Single edits to a minibinder against the Doc toxin

The target is the Doc toxin (death on curing protein) from Bacteroidota.

Target sequence: MVSKFNLFWTEEAIRDLESILDYLSQKWSIKEVLNFKKSLSSQIKLIEQFPTIFPLSKYNPRLRKAVLSKQTIIFYEIKDHFIYIVYLFSTAQNSENIK

Starting binder sequence: NRRLRRRQRERLRELRRAAAALMALLREFVRNPEGPELAEEALYSFLAVNQAGVDALFAPEVTDAGIARLERALARGRRDIRRFRREARRLRRQ

Predicted complex (target, then binder):
Amino acid sequence: MVSKFNLFWTEEAIRDLESILDYLSQKWSIKEVLNFKKSLSSQIKLIEQFPTIFPLSKYNPRLRKAVLSKQTIIFYEIKDHFIYIVYLFSTAQNSENIK
Amino acid sequence: NRRLRRRQRERLRELRRAAAALMALLREFVRNPEGPELAEEALYSFLAVNQAGVDALFAPEVTDAGIARLERALARGRRDIRRFRREARRLRRQ
Repeated sequence: MVSKFNLFWTEEAIRDLESILDYLSQKWSIKEVLNFKKSLSSQIKLIEQFPTIFPLSKYNPRLRKAVLSKQTIIFYEIKDHFIYIVYLFSTAQNSENIK
Repeated sequence: NRRLRRRQRERLRELRRAAAALMALLREFVRNPEGPELAEEALYSFLAVNQAGVDALFAPEVTDAGIARLERALARGRRDIRRFRREARRLRRQ
């Protein structure tokens, strides 16, 4: 049975995750960082169980757009029997850097 | 202790960079296969290394046990590379 997709992260997505975690660790409590990891892990599990649950991105229709929070969006793609996490976007980190 | 945690985080970053390099090597066997079975094995080795690196980032804390787990995953991936290189050479001679 091939109902289970293989999931992997692109190097860009891993770098995005590291950057977000570094930012949160500098600006926020350990508790808030752990909550973010927990929330993200839960969302990844949801994507694994229901790969098509989130809508396609209007601007890049090969990617699906999973909103984790007001501040974090997961962009992922389904290809053959794979789900790959393509990149993460964080508005909190970007907003603070603009100032 | 701050000095210990800084050393652990630095080690984790080193291991993640090593994981990225190893994944690039494994990906070459997936992209340029001498045979479909070798490509499949290389793909699963690639996925295992990828997941081990991500798991280390999701861990609540950086610990010596967590670092050791990632080190072991990389060691396994490096053994796979050596095995895949031998198998690729064997398939070319056929």

The structures and binding effects described here are all computed predictions, and none has been measured in an experiment.

Step 1 edits binder asparagine 50 to alanine, in helix 2. Predicted affinity falls sharply relative to the starting design. Asn50 lies against target Phe8 and hydrogen bonds to the backbone of target Trp9, while the alanine variant cannot be placed reliably on the target. A methyl group offers no hydrogen bond and covers less surface, and either loss could matter. The starting design remains the current lead.

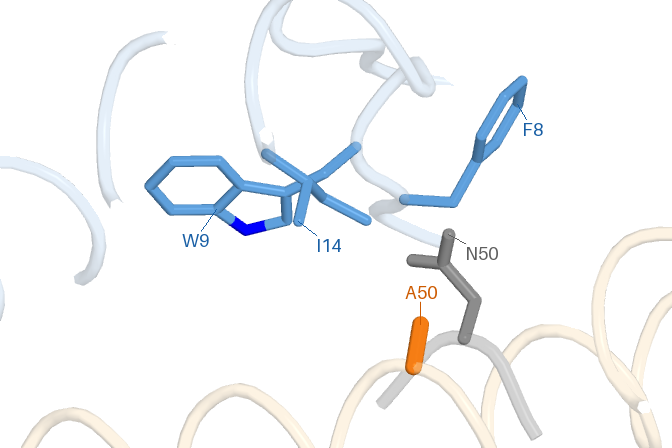
Asparagine 50 to alanine, overlaid on the earlier pose near target Phe8, Trp9 and Ile14, with the old side chain in gray, the new one in orange and target residues in blue. In every panel, a dashed line is a polar contact in that particular model; the text goes by what most predictions agree on, which may be fewer bonds.

Step 2 changes binder glycine 77 to alanine, in helix 3. The variant ranks far lower and is dropped. Gly77 has no consistent contact with the target, yet with alanine the modelled complex becomes uncertain. The interface does not explain this; one possibility is that the binder's own fold leaves no room for a methyl group here.

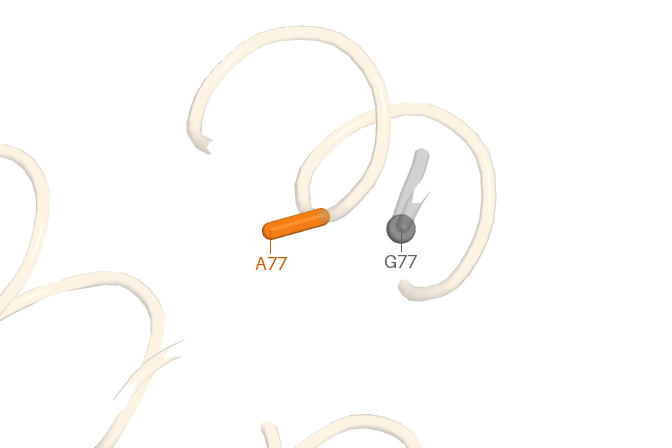
Glycine 77 to alanine, with no target residue near enough to be drawn.

Step 3 takes binder glutamine 51 to tryptophan, in helix 2. This edit is predicted to be severely damaging. Gln51 makes no lasting target contact, and the tryptophan variant has no dependable binding arrangement. The large, rigid indole may crowd the space between helix 2 and the target, so that the helix no longer sits as before. Gln51 stays.

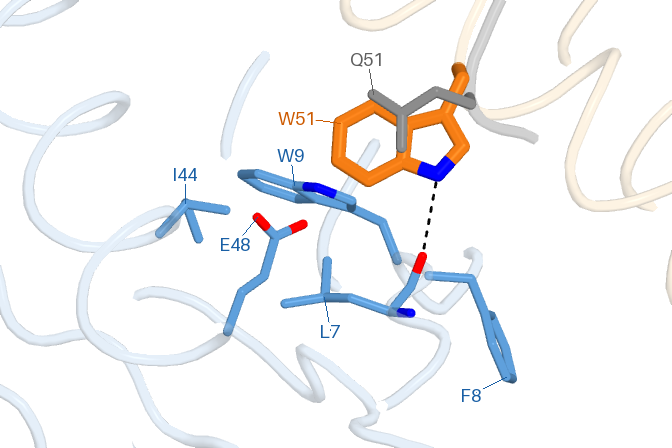
Glutamine 51 to tryptophan, with target Leu7, Phe8, Trp9, Ile44 and Glu48.

Step 4 edits binder phenylalanine 46 to tryptophan, also in helix 2. The predicted effect is strongly negative. Phe46 rests against the ring of Phe8, on a target strand, and with Trp46 the binder's placement is unresolved. Both side chains are aromatic, which suggests that the size or shape of the indole is the difficulty. The edit is not kept.

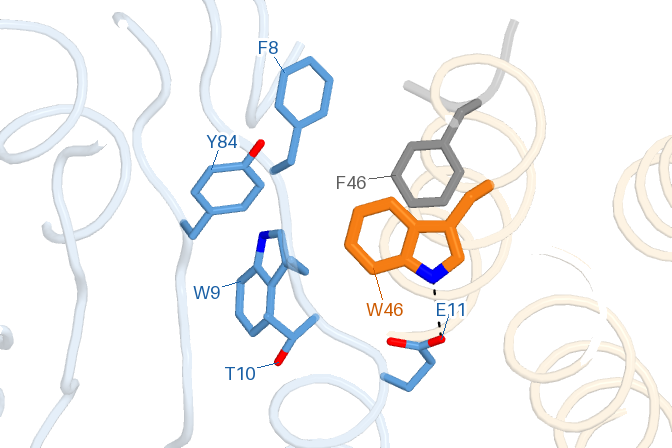
Phenylalanine 46 to tryptophan, with target Phe8, Trp9, Thr10, Glu11 and Tyr84.

Step 5 changes the next binder residue, leucine 47 to serine. Predicted affinity rises, and this variant becomes the current lead. Leu47 touches target Asn6 and Phe8, whereas Ser47 touches only Phe8. In helix 1, binder Arg16 also loses its contact with target Ile14. Since no contact is added, the reason for the gain is uncertain. A small polar side chain may be easier to accommodate than leucine beside the amide of Asn6 and the backbone of its strand.

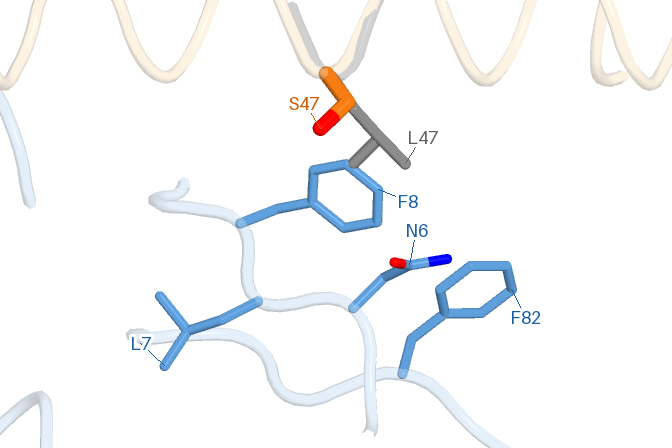
Leucine 47 to serine, with target Asn6, Leu7, Phe8 and Phe82.

Step 6 takes binder valine 54 to tyrosine, further along helix 2. It ranks far below the current lead. Val54 sits against target Trp9 and Ile14, a hydrophobic patch formed by a strand and a helix. The tyrosine variant yields no trustworthy complex, plausibly because a long phenol side chain cannot fit where the compact valine does. Val54 is retained.

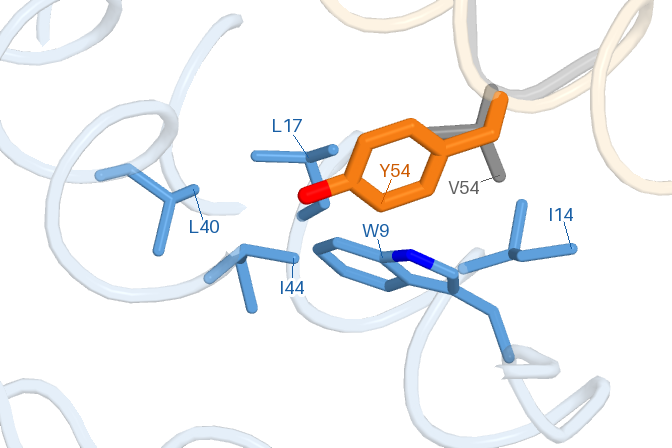
Valine 54 to tyrosine, overlaid on the earlier pose, with target Trp9, Ile14, Leu17, Leu40 and Ile44.

Step 7 edits binder phenylalanine 58 to tyrosine, at the end of helix 2. The predicted effect is negative. Phe58 nestles among target Trp9, Leu17, Lys37, Leu40 and Ser41, and Tyr58 keeps these partners except Lys37. Binder Leu57 also loses its backbone hydrogen bond to Lys37, and binder Arg16 no longer rests on target Glu18. New contacts, from binder Tyr44 to target Asn6 and Phe82 and from binder Ser47 to the backbone of target Leu7, do not compensate. The hydroxyl may be costly to bury in this largely nonpolar pocket, and Phe58 stays.

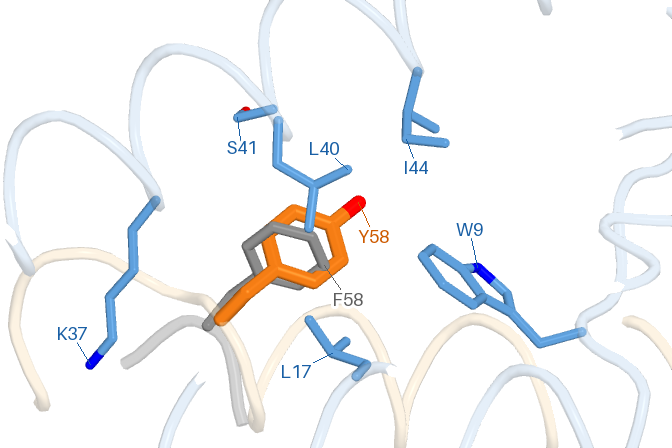
Phenylalanine 58 to tyrosine, with target Trp9, Leu17, Lys37, Leu40, Ser41 and Ile44.

Step 8 changes binder alanine 59 to glutamate, in the loop after helix 2. Predicted affinity falls, so alanine is kept. Both residues make the same backbone hydrogen bond to target Lys37, and the carboxylate gains no salt bridge with that lysine. The contacts leave the decline unexplained.

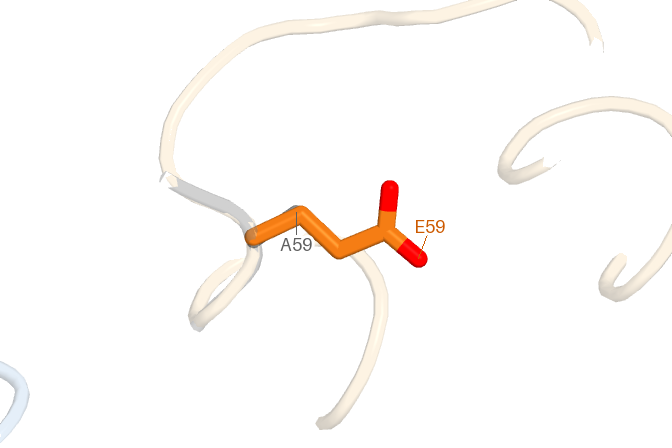
Alanine 59 to glutamate, with no target residue close enough to appear.

Step 9 takes binder leucine 43 to isoleucine, in helix 2. The variant ranks lower and is set aside. In the current lead, Leu43 spans target Phe8 and Phe82, but Ile43 reaches only Phe82. The variant does add a salt bridge from binder Arg27 to target Glu11 and a contact from binder Asn50 to target Trp9. Isoleucine matches leucine in size but branches closer to the backbone, a shape that seems less able to cover both rings.

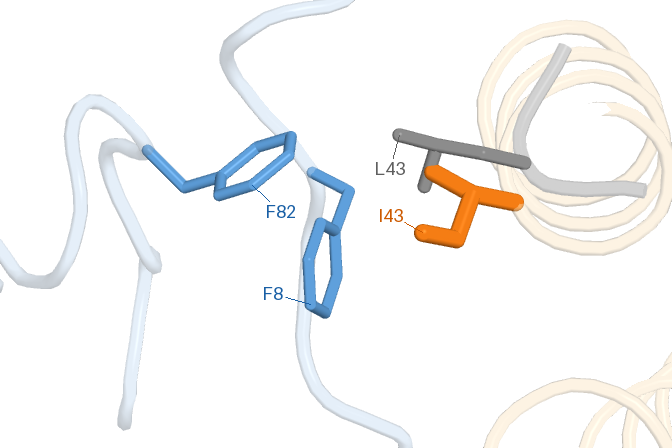
Leucine 43 to isoleucine, with target Phe8 and Phe82.

Step 10 edits binder glycine 53 to arginine, in helix 2. It is predicted to be advantageous and joins Ser47 in the current lead. Gly53 has no regular partner on the target. Arg53 forms a salt bridge with target Glu11 and lies against target Ile14, while binder Arg16 gains a salt bridge with target Asp22. Arginine seems suited to this spot because it has a charged tip for the acid and a nonpolar stem for the isoleucine. Replacing glycine may also steady the helix.

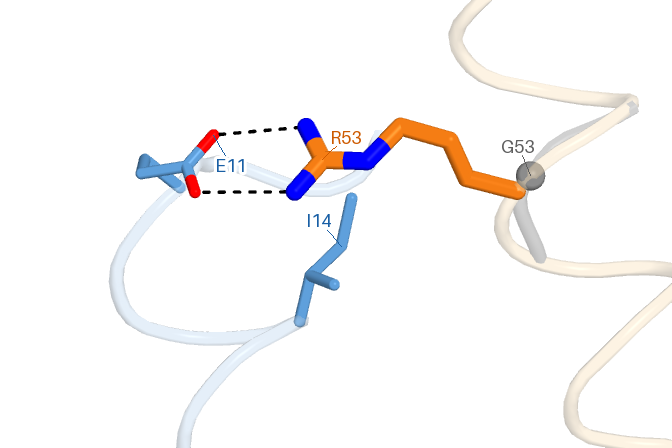
Glycine 53 to arginine, with target Glu11 and Ile14.

Step 11 changes binder leucine 43 to valine. The edit is predicted to be damaging. Where Leu43 touches target Phe8 and Phe82, the shorter Val43 holds no stable target contact. Together with the isoleucine result, this suggests that the position depends on the reach of leucine, which stays in place.

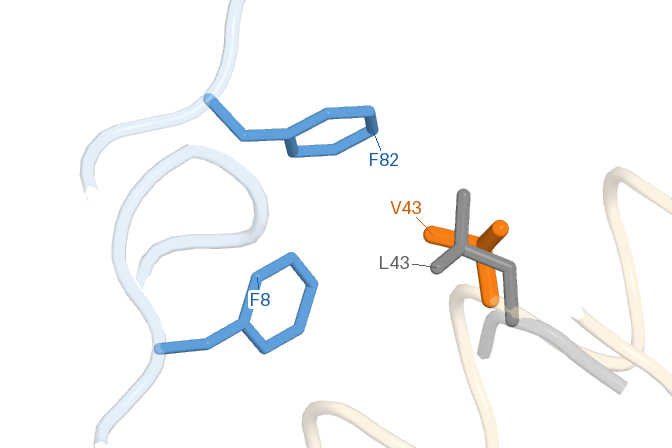
Leucine 43 to valine, with target Phe8 and Phe82.

Step 12 takes binder phenylalanine 58 to lysine. Predicted affinity falls steeply. The phenyl ring occupies the pocket around target Trp9, Leu17 and Leu40, and the lysine variant has no well-defined position on the target. Lysine would remove a flat hydrophobic surface and bring a positive charge near target Lys37. Both replacements tried here add polarity and rank lower, consistent with a preference for a nonpolar ring. Phe58 is kept.

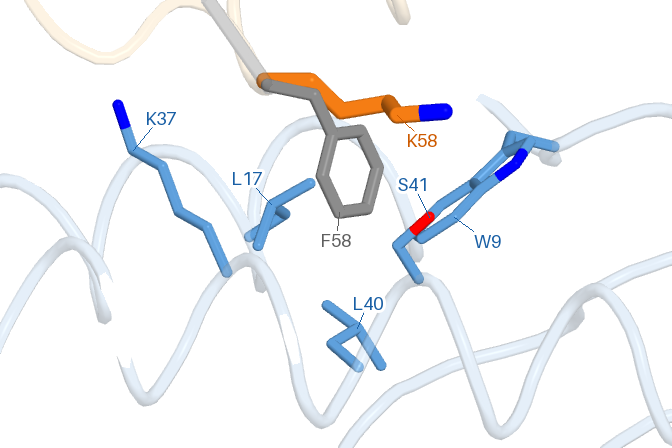
Phenylalanine 58 to lysine, overlaid on the earlier pose, with target Trp9, Leu17, Lys37, Leu40 and Ser41.

Step 13 edits binder methionine 23 to arginine, in helix 1. The predicted effect is negative, and methionine stays. Neither side chain engages the target consistently, but binder Arg16 changes partners. It gives up its salt bridges with target Glu18 and Asp22, and instead lies against target Glu11, close to the like charge of target Arg15. Binder Asn50 gains a contact with target Ile14. The cost is probably indirect, arising from the poorer charge pairing around Arg16.

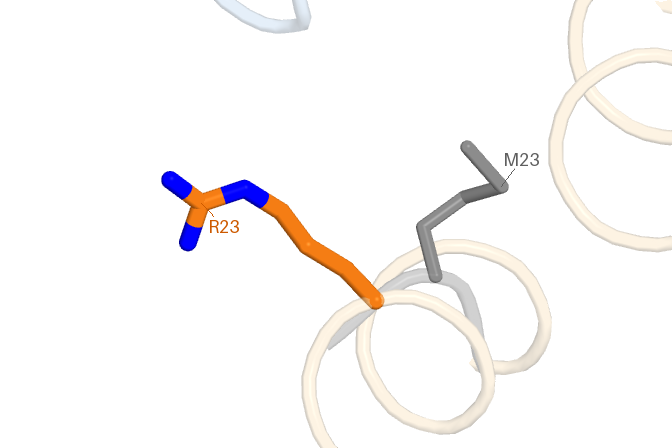
Methionine 23 to arginine, with the earlier binder overlaid on the new pose and no target residue near enough to be drawn.

Step 14 changes binder leucine 57 to phenylalanine, in helix 2. The variant ranks far lower. Leu57 lies along a target helix, against Leu17, Glu18 and Leu21, and its backbone hydrogen bonds to target Lys37. With Phe57, no convincing complex emerges. The edit preserves hydrophobic character, so the likelier problem is a ring too broad and rigid for this surface. The current lead is unchanged.

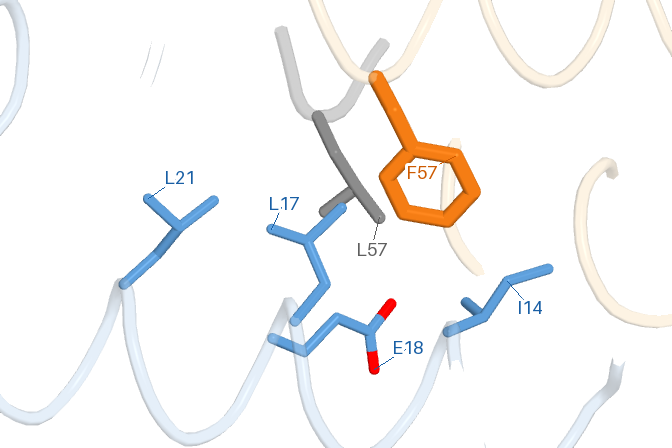
Leucine 57 to phenylalanine, with target Ile14, Leu17, Glu18 and Leu21.

Step 15 takes binder serine 47 to threonine. The edit is predicted to be tolerated, ranking about level with the current lead. Both side chains touch target Phe8, and the extra methyl group brings no new partner. A small hydroxyl-bearing residue of either kind appears to suit the position, and Ser47 is carried forward.

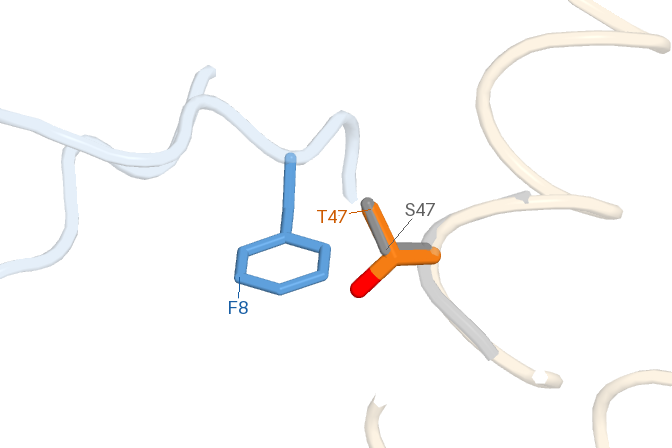
Serine 47 to threonine, with target Phe8.

Step 16 edits binder phenylalanine 46 to isoleucine. The variant ranks higher and becomes the current lead. Ile46 keeps the contact with target Phe8. Nearby, binder Tyr44 now meets target Asn6 and Phe82, and binder Ser47 hydrogen bonds to Asn6, although binder Arg16 loses its contacts with target Glu18 and Asp22, salt bridges included. A smaller hydrophobic side chain may let this part of helix 2 settle against the target strands, which would also fit the poor result with tryptophan in step 4.

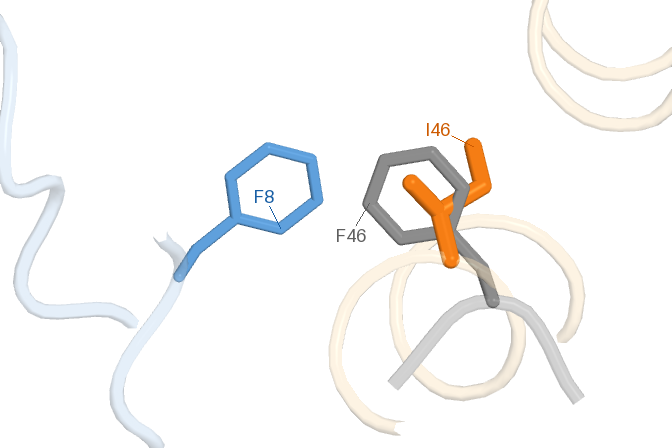
Phenylalanine 46 to isoleucine, with target Phe8.

Step 17 changes binder arginine 53 to tyrosine. The predicted effect is strongly negative. Tyr53 still touches target Ile14, but trades the salt bridge with target Glu11 for a hydrogen bond to target Glu18. Binder Leu43 and Ser47 both lose contact with target Phe8, and Ser47 loses its hydrogen bond to target Asn6. Binder Arg16 regains its salt bridge with Glu18 and binder Asn50 gains contacts with target Phe8 and Trp9, but these do not make up the difference. The pairing with Glu11 may help align the whole helix, and Arg53 stays.

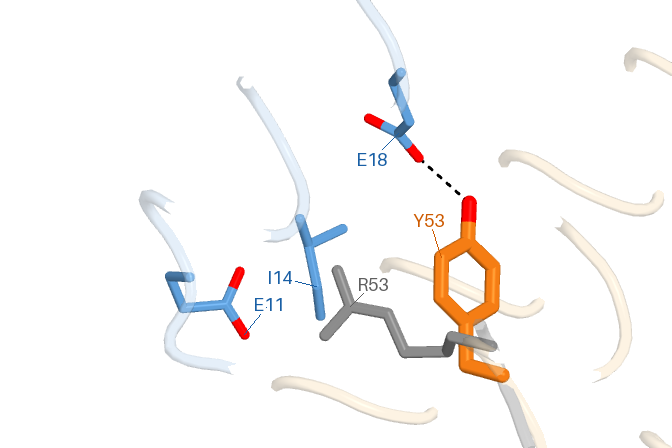
Arginine 53 to tyrosine, with target Glu11, Ile14 and Glu18.

The best design overall carries leucine 47 to serine, glycine 53 to arginine and phenylalanine 46 to isoleucine. It ranks far higher than the starting design, and its interface is predicted with confidence.

Final binder sequence: NRRLRRRQRERLRELRRAAAALMALLREFVRNPEGPELAEEALYSISAVNQARVDALFAPEVTDAGIARLERALARGRRDIRRFRREARRLRRQ

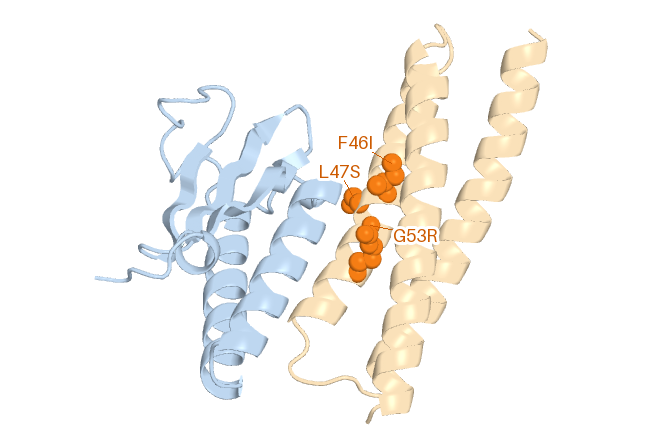
The whole final complex, with the target in pale blue, the binder in pale orange and the side chains that differ from the start as orange spheres.

Against this target, the predictions favor a binder that carries its interface on one closely fitted helix. Facing the target strands, they favor leucine at binder position 43 to span target Phe8 and Phe82, isoleucine over an aromatic ring at 46, and serine or threonine at 47. Binder Tyr44 adds contact with target Asn6 and Phe82, though it is never varied. In the middle of the helix, they favor asparagine at 50 for its hydrogen bond to the backbone of target Trp9, arginine at 53 for target Glu11 and Ile14, and a compact valine at 54. At the far end, they favor leucine at 57 beside target Leu17, phenylalanine at 58 against target Trp9, Lys37 and Leu40, and alanine over glutamate at 59.

The predictions disfavor larger aromatic side chains at binder positions 46, 51, 54 and 57, branching near the backbone at 43, added polarity at 58, and edits that remove the hydrogen bond at 50 or the salt bridge at 53. They also favor keeping binder Met23 and Gly77 over the replacements tried, so a position without a target contact is not necessarily free to change.